A tyrosine on a strand of the target, a DNA-binding protein from Bacillaceae, lay where both chains of an antibody Fv could reach it. Its strand offered backbone for hydrogen bonding, and a nearby loop presented methionine, proline and leucine side chains.

Target sequence: MELYKNMEFEMKSSFMPNLTNSERLKILEVTQGSIVIKMDNSNYRGVFPRDSFQYWIKKGSLVYIDDHKEKTS

Starting Fv: VH: QITLKESGPTLVKPTQTLTLTCTVSGFSLTSYNVHWIRQPPGKALEWLGVIVPGGFAGYNAAFMSRLTITKDNSKNQVVLTMNNMDPVDTATYYCARSRILTLPFDYWGQGTLVTVSS VL: DIQMTQSPSSLSASVGDRVTITCKASQDISNKLAWYQQKPGKAPKLLIYDASSRFTGVPDRFSGSGYGTDFTFTISSLQPEDIATYFCQQTYELPATFGQGTKLEIK

Co-folded model of the target and the binder:
């Protein structure tokens, strides 16, 4: 899936990088090689290699949020 | 049998880049998180960041602009790189591990003192 | 960030005394608090996690309690080998944050 700033994902229990009590993460920055994120209610930042972030989406450990209203057409 | 050991320079000049290596034994970097923590003289410990089994790195936002944590699973090494060192960065630097999805640090290295001065 | 305030900063006691150290969190952290022992020139050792659970191999004289914001670490009968600095850490969220430490000496 194509990744953009401000996309939000639910972190499932199988999402091993989650070391917080947060249930969601937000993309802060997309570069050519990396995805910078924050987890809800935390003052730390995470960095994934782009392929690593896509792996967690394909595995179902990160689930994209906020698609229902765009299906009205 | 579980050990972590920090190695690298003990004296760094201002503006230089610090590189520290944490060498681990008795466990696999594919199964445990490794953190970097420092303690400035006379002050509380400060958490710097973590690297997890899959290669995600998490950073304290205060240091993220100049901090990189990487690892080599086959060499049992975790590497801290901190750019643009300043005298206020003088501290004892530790690596420590935690179990997957947990935050208590069950084993620590002995630490290495890094002094930043002209 | 969650601030951890530890007291006292230093403490002198006799062998056999009951020793108590406290940590206070700037917000509710549930039971997510750890206690560590660090002897001079040595690696820190985990003693207590989740406020009251002893880590493997930790003697029964070490205990912890608390929930929410106020936490207590106790040595029920001080031994000579307990000379160390003790510090707490909140394990509720990242960034991890720590108390400033308590230096314990035998009188």
């Amino acid at each position: 899936m194509e990744l953009y700033k401000n996309m939000e994902f639910e972190m499932k229990s199988s999402f091993m990088p989650n070391l917080t009590n947060s249930e969601r993460l937000k993309i802060l920055e997309v570069t050519q090689g990396s995805i910078v994120i924050k987890m809800d209610n935390s003052n730390y930042r995470g960095v994934f290699p782009r392929d690593s972030f896509q792996y967690w989406i394909k595995k179902g450990s990160l689930v994209y949020i906020d698609d229902h209203k765009e299906k009205t057409s | 049998q579980i050990t972590l050991k920090e190695s690298g320079p003990t004296l760094v000049k201002p503006t230089q880049t610090l590189t520290l290596t944490c060498t681990v034994s008795g466990f696999s970097l594919t199964s445990y998180n490794v953190h970097w923590i420092r303690q400035p003289p006379g002050k509380a410990l400060e958490w710097l960041g973590v690297i997890v089994p899959g290669g995600f790195a998490g950073y304290n936002a205060a240091f993220m602009s100049r901090l990189t944590i990487t690892k080599d699973n086959s060499k049992n090494q975790v590497v801290l790189t901190m750019n643009n060192m300043d005298p206020v960065d003088t501290a004892t630097y530790y690596c420590a591990r935690s179990r997957i999805l947990t935050l208590p640090f069950d084993y620590w290295g002995q630490g290495t003192l890094v002094t930043v001065s002209s | 960030d969650i601030q951890m305030t530890q007291s006292p900063s230093s403490l002198s006691a006799s062998v056999g005394d009951r020793v108590t150290i406290t940590c206070k969190a700037s917000q509710d952290i549930s039971n997510k608090l750890a206690w560590y022992q660090q002897k001079p020139g040595k690696a820190p050792k985990l003693l207590i996690y989740d406020a009251s659970s002893r880590f493997t191999g930790v003697p029964d004289r070490f205990s912890g309690s608390g929930y929410g914001t106020d936490f207590t670490f106790t040595i029920s009968s001080l031994q000579p080998e307990d000379i160390a600095t003790y510090f707490c850490q909140q394990t509720y969220e990242l960034p991890a944050t720590f108390g400033q430490g308590t230096k314990l000496e035998i009188k």

All structures and outcomes here are a model's predictions, unverified by experiment. Binder residues are marked heavy or light, and numbering runs sequentially along each chain rather than by an antibody scheme.

In the starting design, heavy Ala57, Tyr59 and Ala61 made backbone-to-backbone hydrogen bonds with target Val47, Arg45 and Asn43, respectively. CDR-H3 covered target Met16 and Leu19, while CDR-L3 reached target Leu19, Asn21, Asn43 and the tyrosine, Tyr44. Each mutant was made from, and compared with, the best design so far, called the incumbent.

Predicted binding after heavy Gly58→Asp + light Leu94→Tyr was far worse than that of the starting design. Heavy Gly58, in CDR-H2, had grazed target Tyr44, Arg45 and Gly46, and light Leu94, in CDR-L3, had rested against target Leu19 and Tyr44. The mutant could not be placed reliably on the target. A charge beside the paired backbones or a bulky ring in the leucine's place could each have been responsible, and neither replacement was kept.

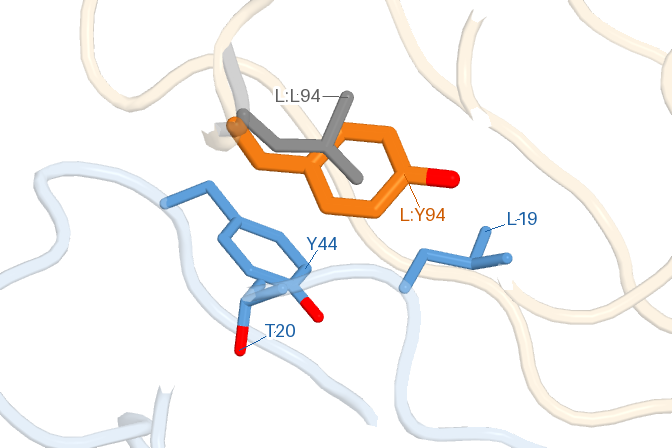
Light Leu94→Tyr is laid onto the earlier design's pose near target Leu19, Thr20 and Tyr44, with the old side chain gray, the new one orange and target residues blue. In every panel, a dashed line is a polar contact in that particular model; the text goes by what most predictions agree on, which may be fewer bonds.

Taken on its own, heavy Gly58→Leu appeared to disfavor binding in the model and was dropped. No dependable pose emerged to show where the leucine went. Glycine lets a neighboring strand approach closely, so a lack of room beside target Tyr44 to Gly46 would fit both this result and the preceding one with aspartate.

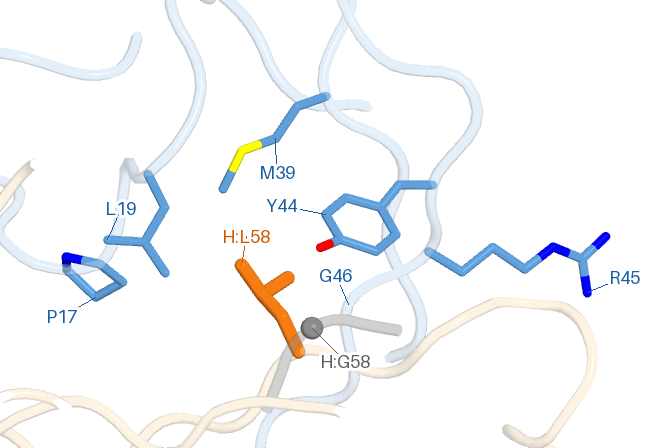
Heavy Gly58→Leu is shown with target Pro17, Leu19, Met39, Tyr44, Arg45 and Gly46.

The heavy Thr102→Pro mutant showed poorer predicted binding, and the incumbent stood. This CDR-H3 threonine had only brushed target Leu19, and the mutant's placement was uncertain, so contacts explained little. Proline restricts the backbone and removes an amide hydrogen, which may have distorted the loop between heavy Leu101 and Leu103, both of which touched the target.

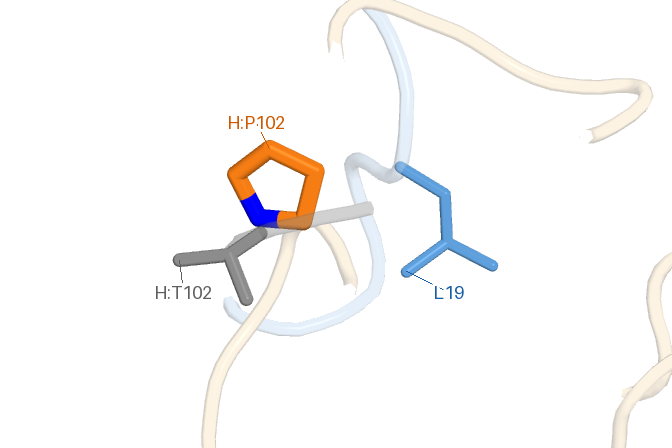
Heavy Thr102→Pro is shown beside target Leu19.

After heavy Val50→Ile + heavy Leu101→Ile, computed binding was worse than the incumbent's, and both replacements were discarded. Heavy Val50 in CDR-H2 had lain against target Leu19, and heavy Leu101 in CDR-H3 against target Met16. The mutant gave no trustworthy structure. Both replacements preserved hydrophobic character, which suggested a problem of shape, either the extra carbon at heavy position 50 or the shifted branch at 101.

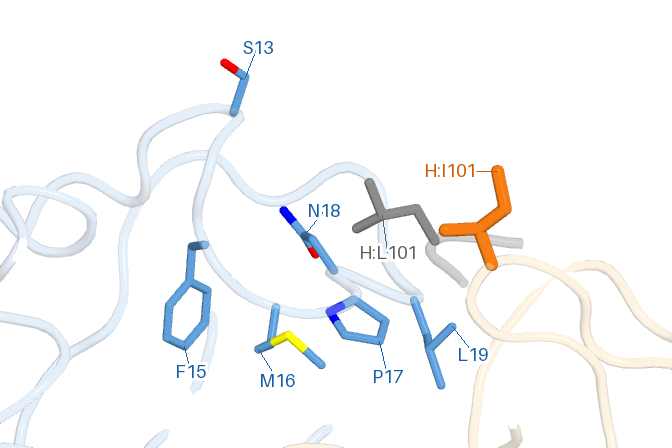
Heavy Leu101→Ile is shown with target Ser13 and the stretch from Phe15 to Leu19.

Taken together, heavy Phe56→Pro + light Glu93→Asn were predicted to favor binding, and this mutant became the incumbent. In CDR-H2, the phenylalanine had spread across target Pro17, Ile37, Tyr44, Gly46, Val47 and Phe48, whereas proline met only Phe48. In CDR-L3, the glutamate had skimmed target Asn41, whereas asparagine settled against target Thr20. Light Leu94 also gained a backbone hydrogen bond to target Ser42. Proline may have steadied its loop, and the shorter, neutral asparagine may have fitted more easily, but this mutant could not separate the two effects.

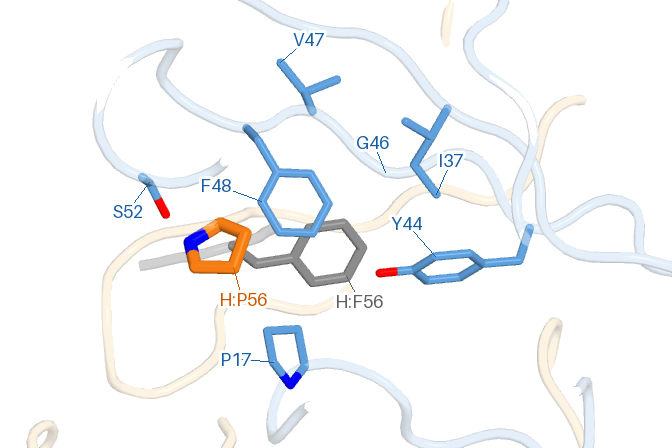
Heavy Phe56→Pro is shown among target Pro17, Ile37, Tyr44, Gly46, Val47 and Phe48.

The heavy His35→Trp + light Pro95→Gln mutant showed far poorer modelled binding and was set aside. Heavy His35 in CDR-H1 had made glancing contact with target Leu19, and light Pro95 in CDR-L3 had leaned on target Asn43. Without a reliable pose, the cause remained open. Tryptophan may have crowded a position near the junction of the two antibody chains, and glutamine may have loosened CDR-L3.

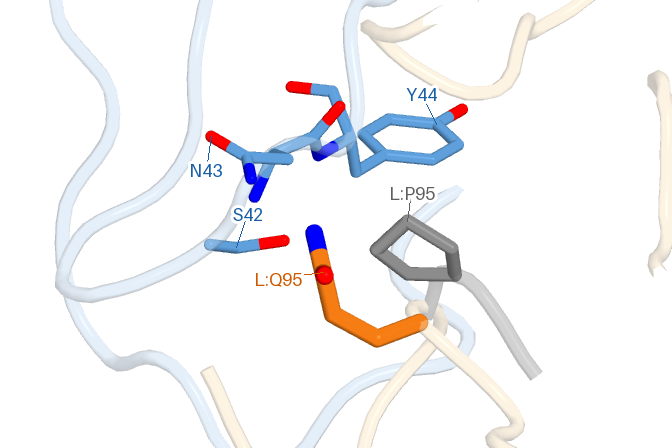
Light Pro95→Gln is laid onto the earlier design's pose beside target Ser42, Asn43 and Tyr44.

Predicted binding after heavy Asn33→Met + heavy Leu101→His was better than the incumbent's, and both replacements were carried forward. Each position kept its partner, target Leu19 for heavy position 33 in CDR-H1 and target Met16 for heavy position 101. Elsewhere, light Leu94 gained a backbone-to-backbone hydrogen bond with target Leu19, and light Pro95 reached target Tyr44. Meanwhile heavy Val50 lost its contact with target Leu19, as did light Leu94 with target Thr20. The benefit may have come from a resettling of the interface, and it could not be assigned to either replacement.

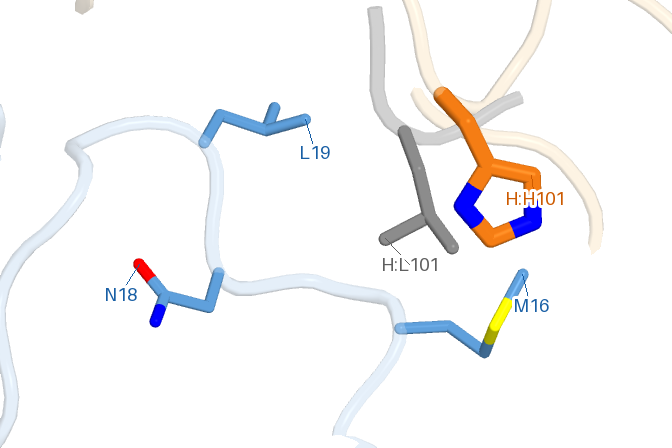
Heavy Leu101→His is shown with target Met16, Asn18 and Leu19.

By itself, light Pro95→Ser was computed to disfavor binding strongly, so proline stayed. Its ring had nestled against target Asn43 and Tyr44, and with serine the complex had no convincing arrangement. A small, polar, more flexible residue probably supplied neither the ring's nonpolar surface nor its hold on the loop.

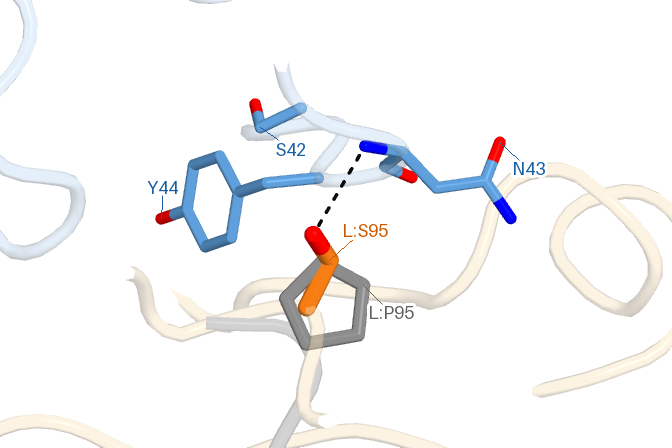
Light Pro95→Ser is shown beside target Ser42, Asn43 and Tyr44.

The heavy Tyr59→Ile mutant showed much poorer predicted binding and was rejected. This CDR-H2 tyrosine had paired its backbone with target Arg45 and pressed against target Val47, while the isoleucine's contacts could not be established. Isoleucine can make the same backbone bonds in principle, so the loss probably began with the side chain. A flat ring may have covered the valine and supported the strand pairing in a way that a short, branched group could not.

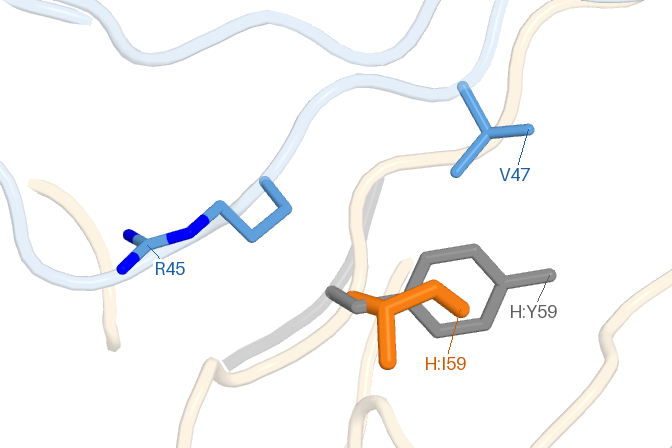
Heavy Tyr59→Ile is shown with target Arg45 and Val47.

With heavy Pro56→Leu, modelled binding was worse than that of the incumbent, which was retained. Leucine kept the contact with target Phe48 and added target Pro17, Gly46 and Val47, and heavy His101 gained a hydrogen bond to the backbone of target Met16. However, the backbone bond between light Leu94 and target Leu19 disappeared. The broader contact may not have repaid the loss of proline's rigidity next to heavy Ala57, which paired with the target strand.

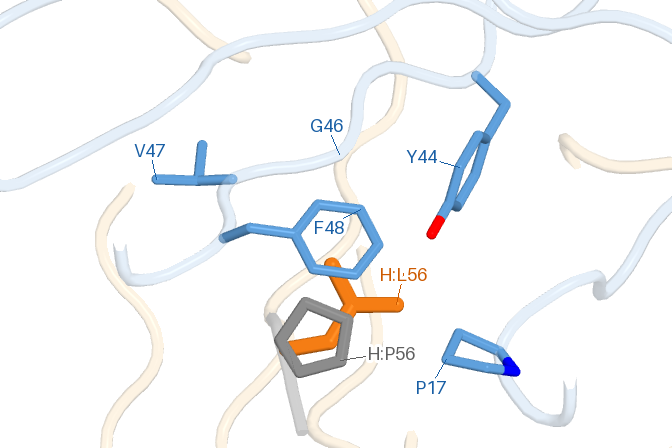
Heavy Pro56→Leu is shown among target Pro17, Tyr44, Gly46, Val47 and Phe48.

On its own, light Pro95→Met appeared to disfavor binding greatly in the model and was not kept. Methionine still touched target Asn43 but no longer Tyr44. Light Leu94 lost its backbone hydrogen bond to target Ser42, although light Asp1 gained a bond to the backbone of target Asn43. Since a nonpolar side chain had fared badly, as polar serine had, the likelier requirement was proline's shape and backbone constraint.

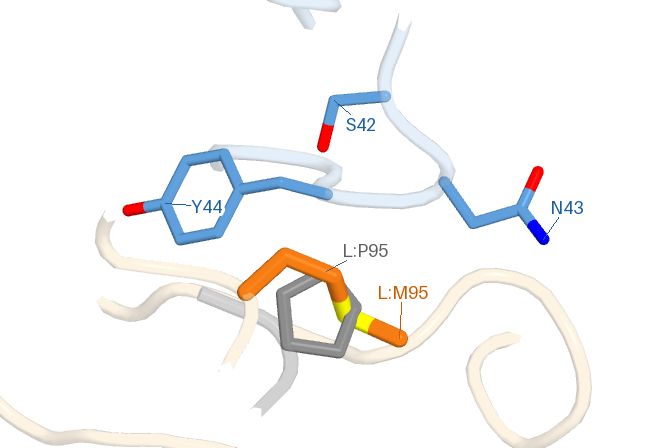
Light Pro95→Met is shown beside target Ser42, Asn43 and Tyr44.

The heavy Pro56→Phe mutant, which restored the starting residue, showed poorer computed binding and was dropped. The ring reached target Pro17, Tyr44, Gly46 and Val47 as well as Phe48, but the backbone bond between light Leu94 and target Leu19 was again lost. Because light Asn93 remained in place, this comparison isolated heavy position 56. In this background proline outranked both larger hydrophobic residues, plausibly because loop shape mattered more than the surface covered.

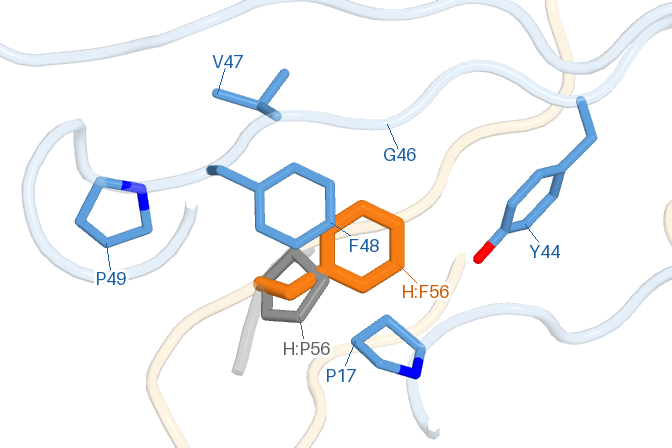
Heavy Pro56→Phe is shown with target Pro17, Tyr44 and the stretch from Gly46 to Pro49.

Binding after heavy Val52→Tyr was predicted to be better than the incumbent's, and the mutant took its place. The CDR-H2 valine had scarcely reached target Leu19. Tyrosine lay against target Pro17 and Leu19 and formed hydrogen bonds to the backbone of Pro17 and to target Tyr44. The longer side chain seemed to suit this spot by offering a ring to the nonpolar loop residues and a hydroxyl to the polar groups beside them.

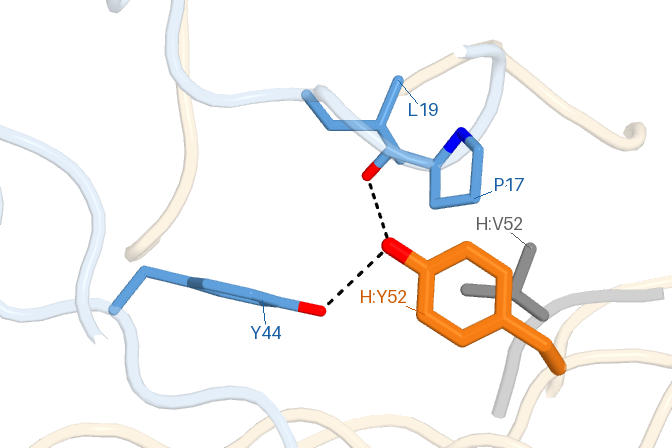
Heavy Val52→Tyr is shown with target Pro17, Leu19 and Tyr44.

Taken alone, heavy Met33→Asn, a return to the starting residue, appeared to favor binding in the model and was carried forward. Methionine had rested on target Leu19, which asparagine only grazed. Heavy Pro56 gained contact with target Pro17, while heavy Tyr52 lost its bond to that residue's backbone and light Leu94 lost its backbone bond with target Leu19. These contacts did not readily explain the gain. The result hinted that heavy His101 had driven the earlier paired improvement, but heavy Tyr52 had since arrived and might have changed what suited heavy position 33.

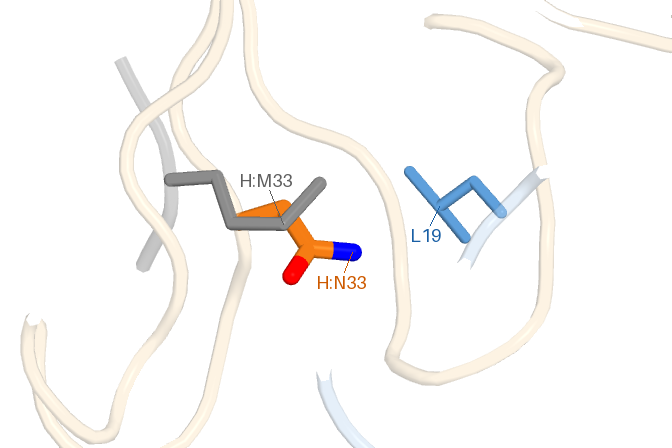
Heavy Met33→Asn is shown beside target Leu19.

The heavy Gly54→Met mutant showed essentially unchanged predicted binding, so the incumbent remained. This CDR-H2 glycine had no persistent contact with the target. Methionine reached target Trp56, outside the main site, and heavy Ile100 gained contact with target Met16. Any benefit may have been offset by the cost of ordering a flexible side chain.

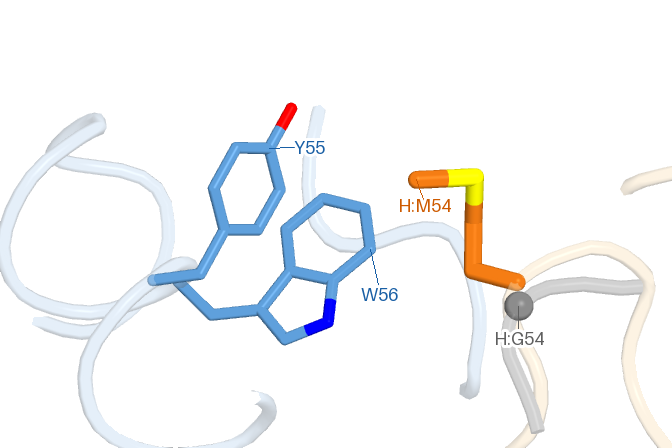
Heavy Gly54→Met is shown with target Tyr55 and Trp56.

Computed binding after light Pro95→Leu was far worse than the incumbent's, and the replacement was discarded. Like methionine at this position, leucine held on to target Asn43 but lost Tyr44. Heavy Tyr52 also parted from target Leu19, and heavy Pro56 from target Pro17. These losses on the other chain suggested that light Pro95 helped to seat the whole Fv.

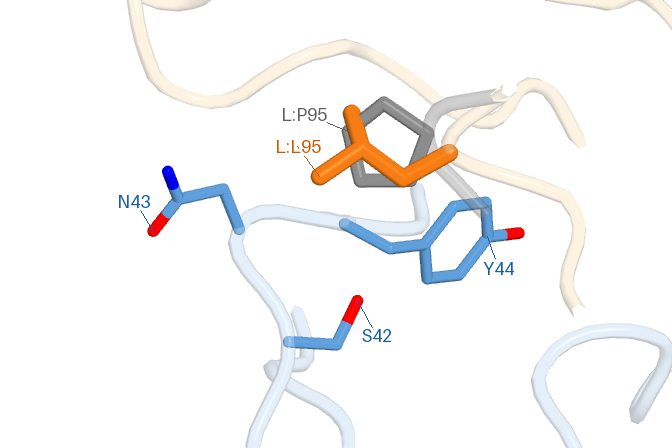
Light Pro95→Leu is shown beside target Ser42, Asn43 and Tyr44.

As a pair, light Tyr92→Glu + light Leu94→Arg were predicted to disfavor binding strongly, and neither was kept. Light Tyr92 had lain against target Asn21 and made a backbone hydrogen bond to it. Light Leu94 had bridged target Leu19 and Tyr44, with a backbone bond to target Ser42. No reliable complex was obtained. Arginine's charge probably suited that nonpolar patch poorly, though exchanging a ring for glutamate may also have contributed.

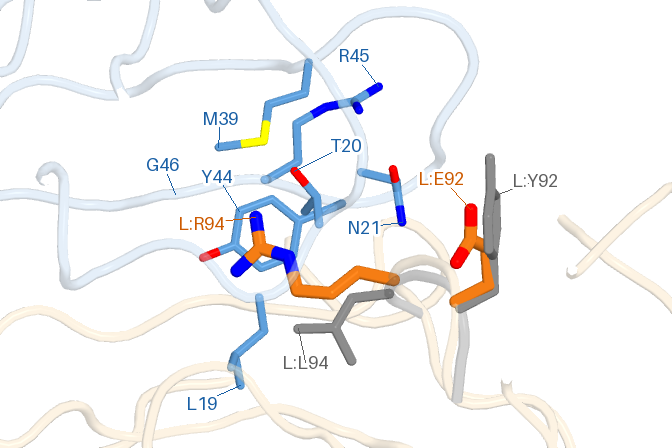
Light Tyr92→Glu + light Leu94→Arg are laid onto the earlier design's pose near target Leu19, Thr20, Asn21 and Tyr44.

The best design overall was the incumbent left by heavy Met33→Asn. It differed from the start by heavy Val52→Tyr + heavy Phe56→Pro + heavy Leu101→His + light Glu93→Asn. Its predicted binding was far better than the start's, and its interface was modelled with confidence.

Final Fv: VH: QITLKESGPTLVKPTQTLTLTCTVSGFSLTSYNVHWIRQPPGKALEWLGVIYPGGPAGYNAAFMSRLTITKDNSKNQVVLTMNNMDPVDTATYYCARSRIHTLPFDYWGQGTLVTVSS VL: DIQMTQSPSSLSASVGDRVTITCKASQDISNKLAWYQQKPGKAPKLLIYDASSRFTGVPDRFSGSGYGTDFTFTISSLQPEDIATYFCQQTYNLPATFGQGTKLEIK

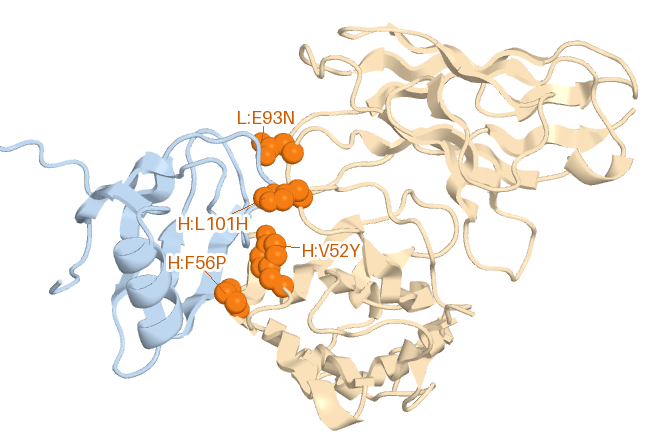
The whole final complex is shown with the target pale blue, the binder pale orange and the side chains that differ from the start as orange spheres.

The predictions favored a binder that paired its backbone with target Asn43, Arg45 and Val47 through heavy Ala61, Tyr59 and Ala57. Along that part of the heavy chain, they preferred a compact proline at 56, glycine at 58 and the tyrosine ring at 59. Target Pro17, Leu19 and Tyr44 were best served by heavy Tyr52, with its ring and hydroxyl, alongside nonpolar contacts from heavy Trp47, heavy Leu103 and light Leu94. The clearest preference was for proline at light position 95, against target Asn43 and Tyr44. Heavy His101 covered target Met16, and light Tyr92 and Asn93 met the polar stretch at target Thr20 and Asn21, although none of these was tested alone.

The predictions argued against replacing light Pro95, enlarging heavy position 56 or 58, and placing isoleucine at heavy 59 or proline at heavy 102. With heavy Tyr52 present, they also preferred asparagine to methionine at heavy 33. Less certainly, because the evidence came from pairs, they discouraged bulk or charge at light 94, charge at light 92, tryptophan at heavy 35 and isoleucine at heavy 50 or 101. Added contact alone was a poor guide, and the favored side chains were those that fitted around target Leu19 and Tyr44 while apparently preserving the shapes of the binder's loops.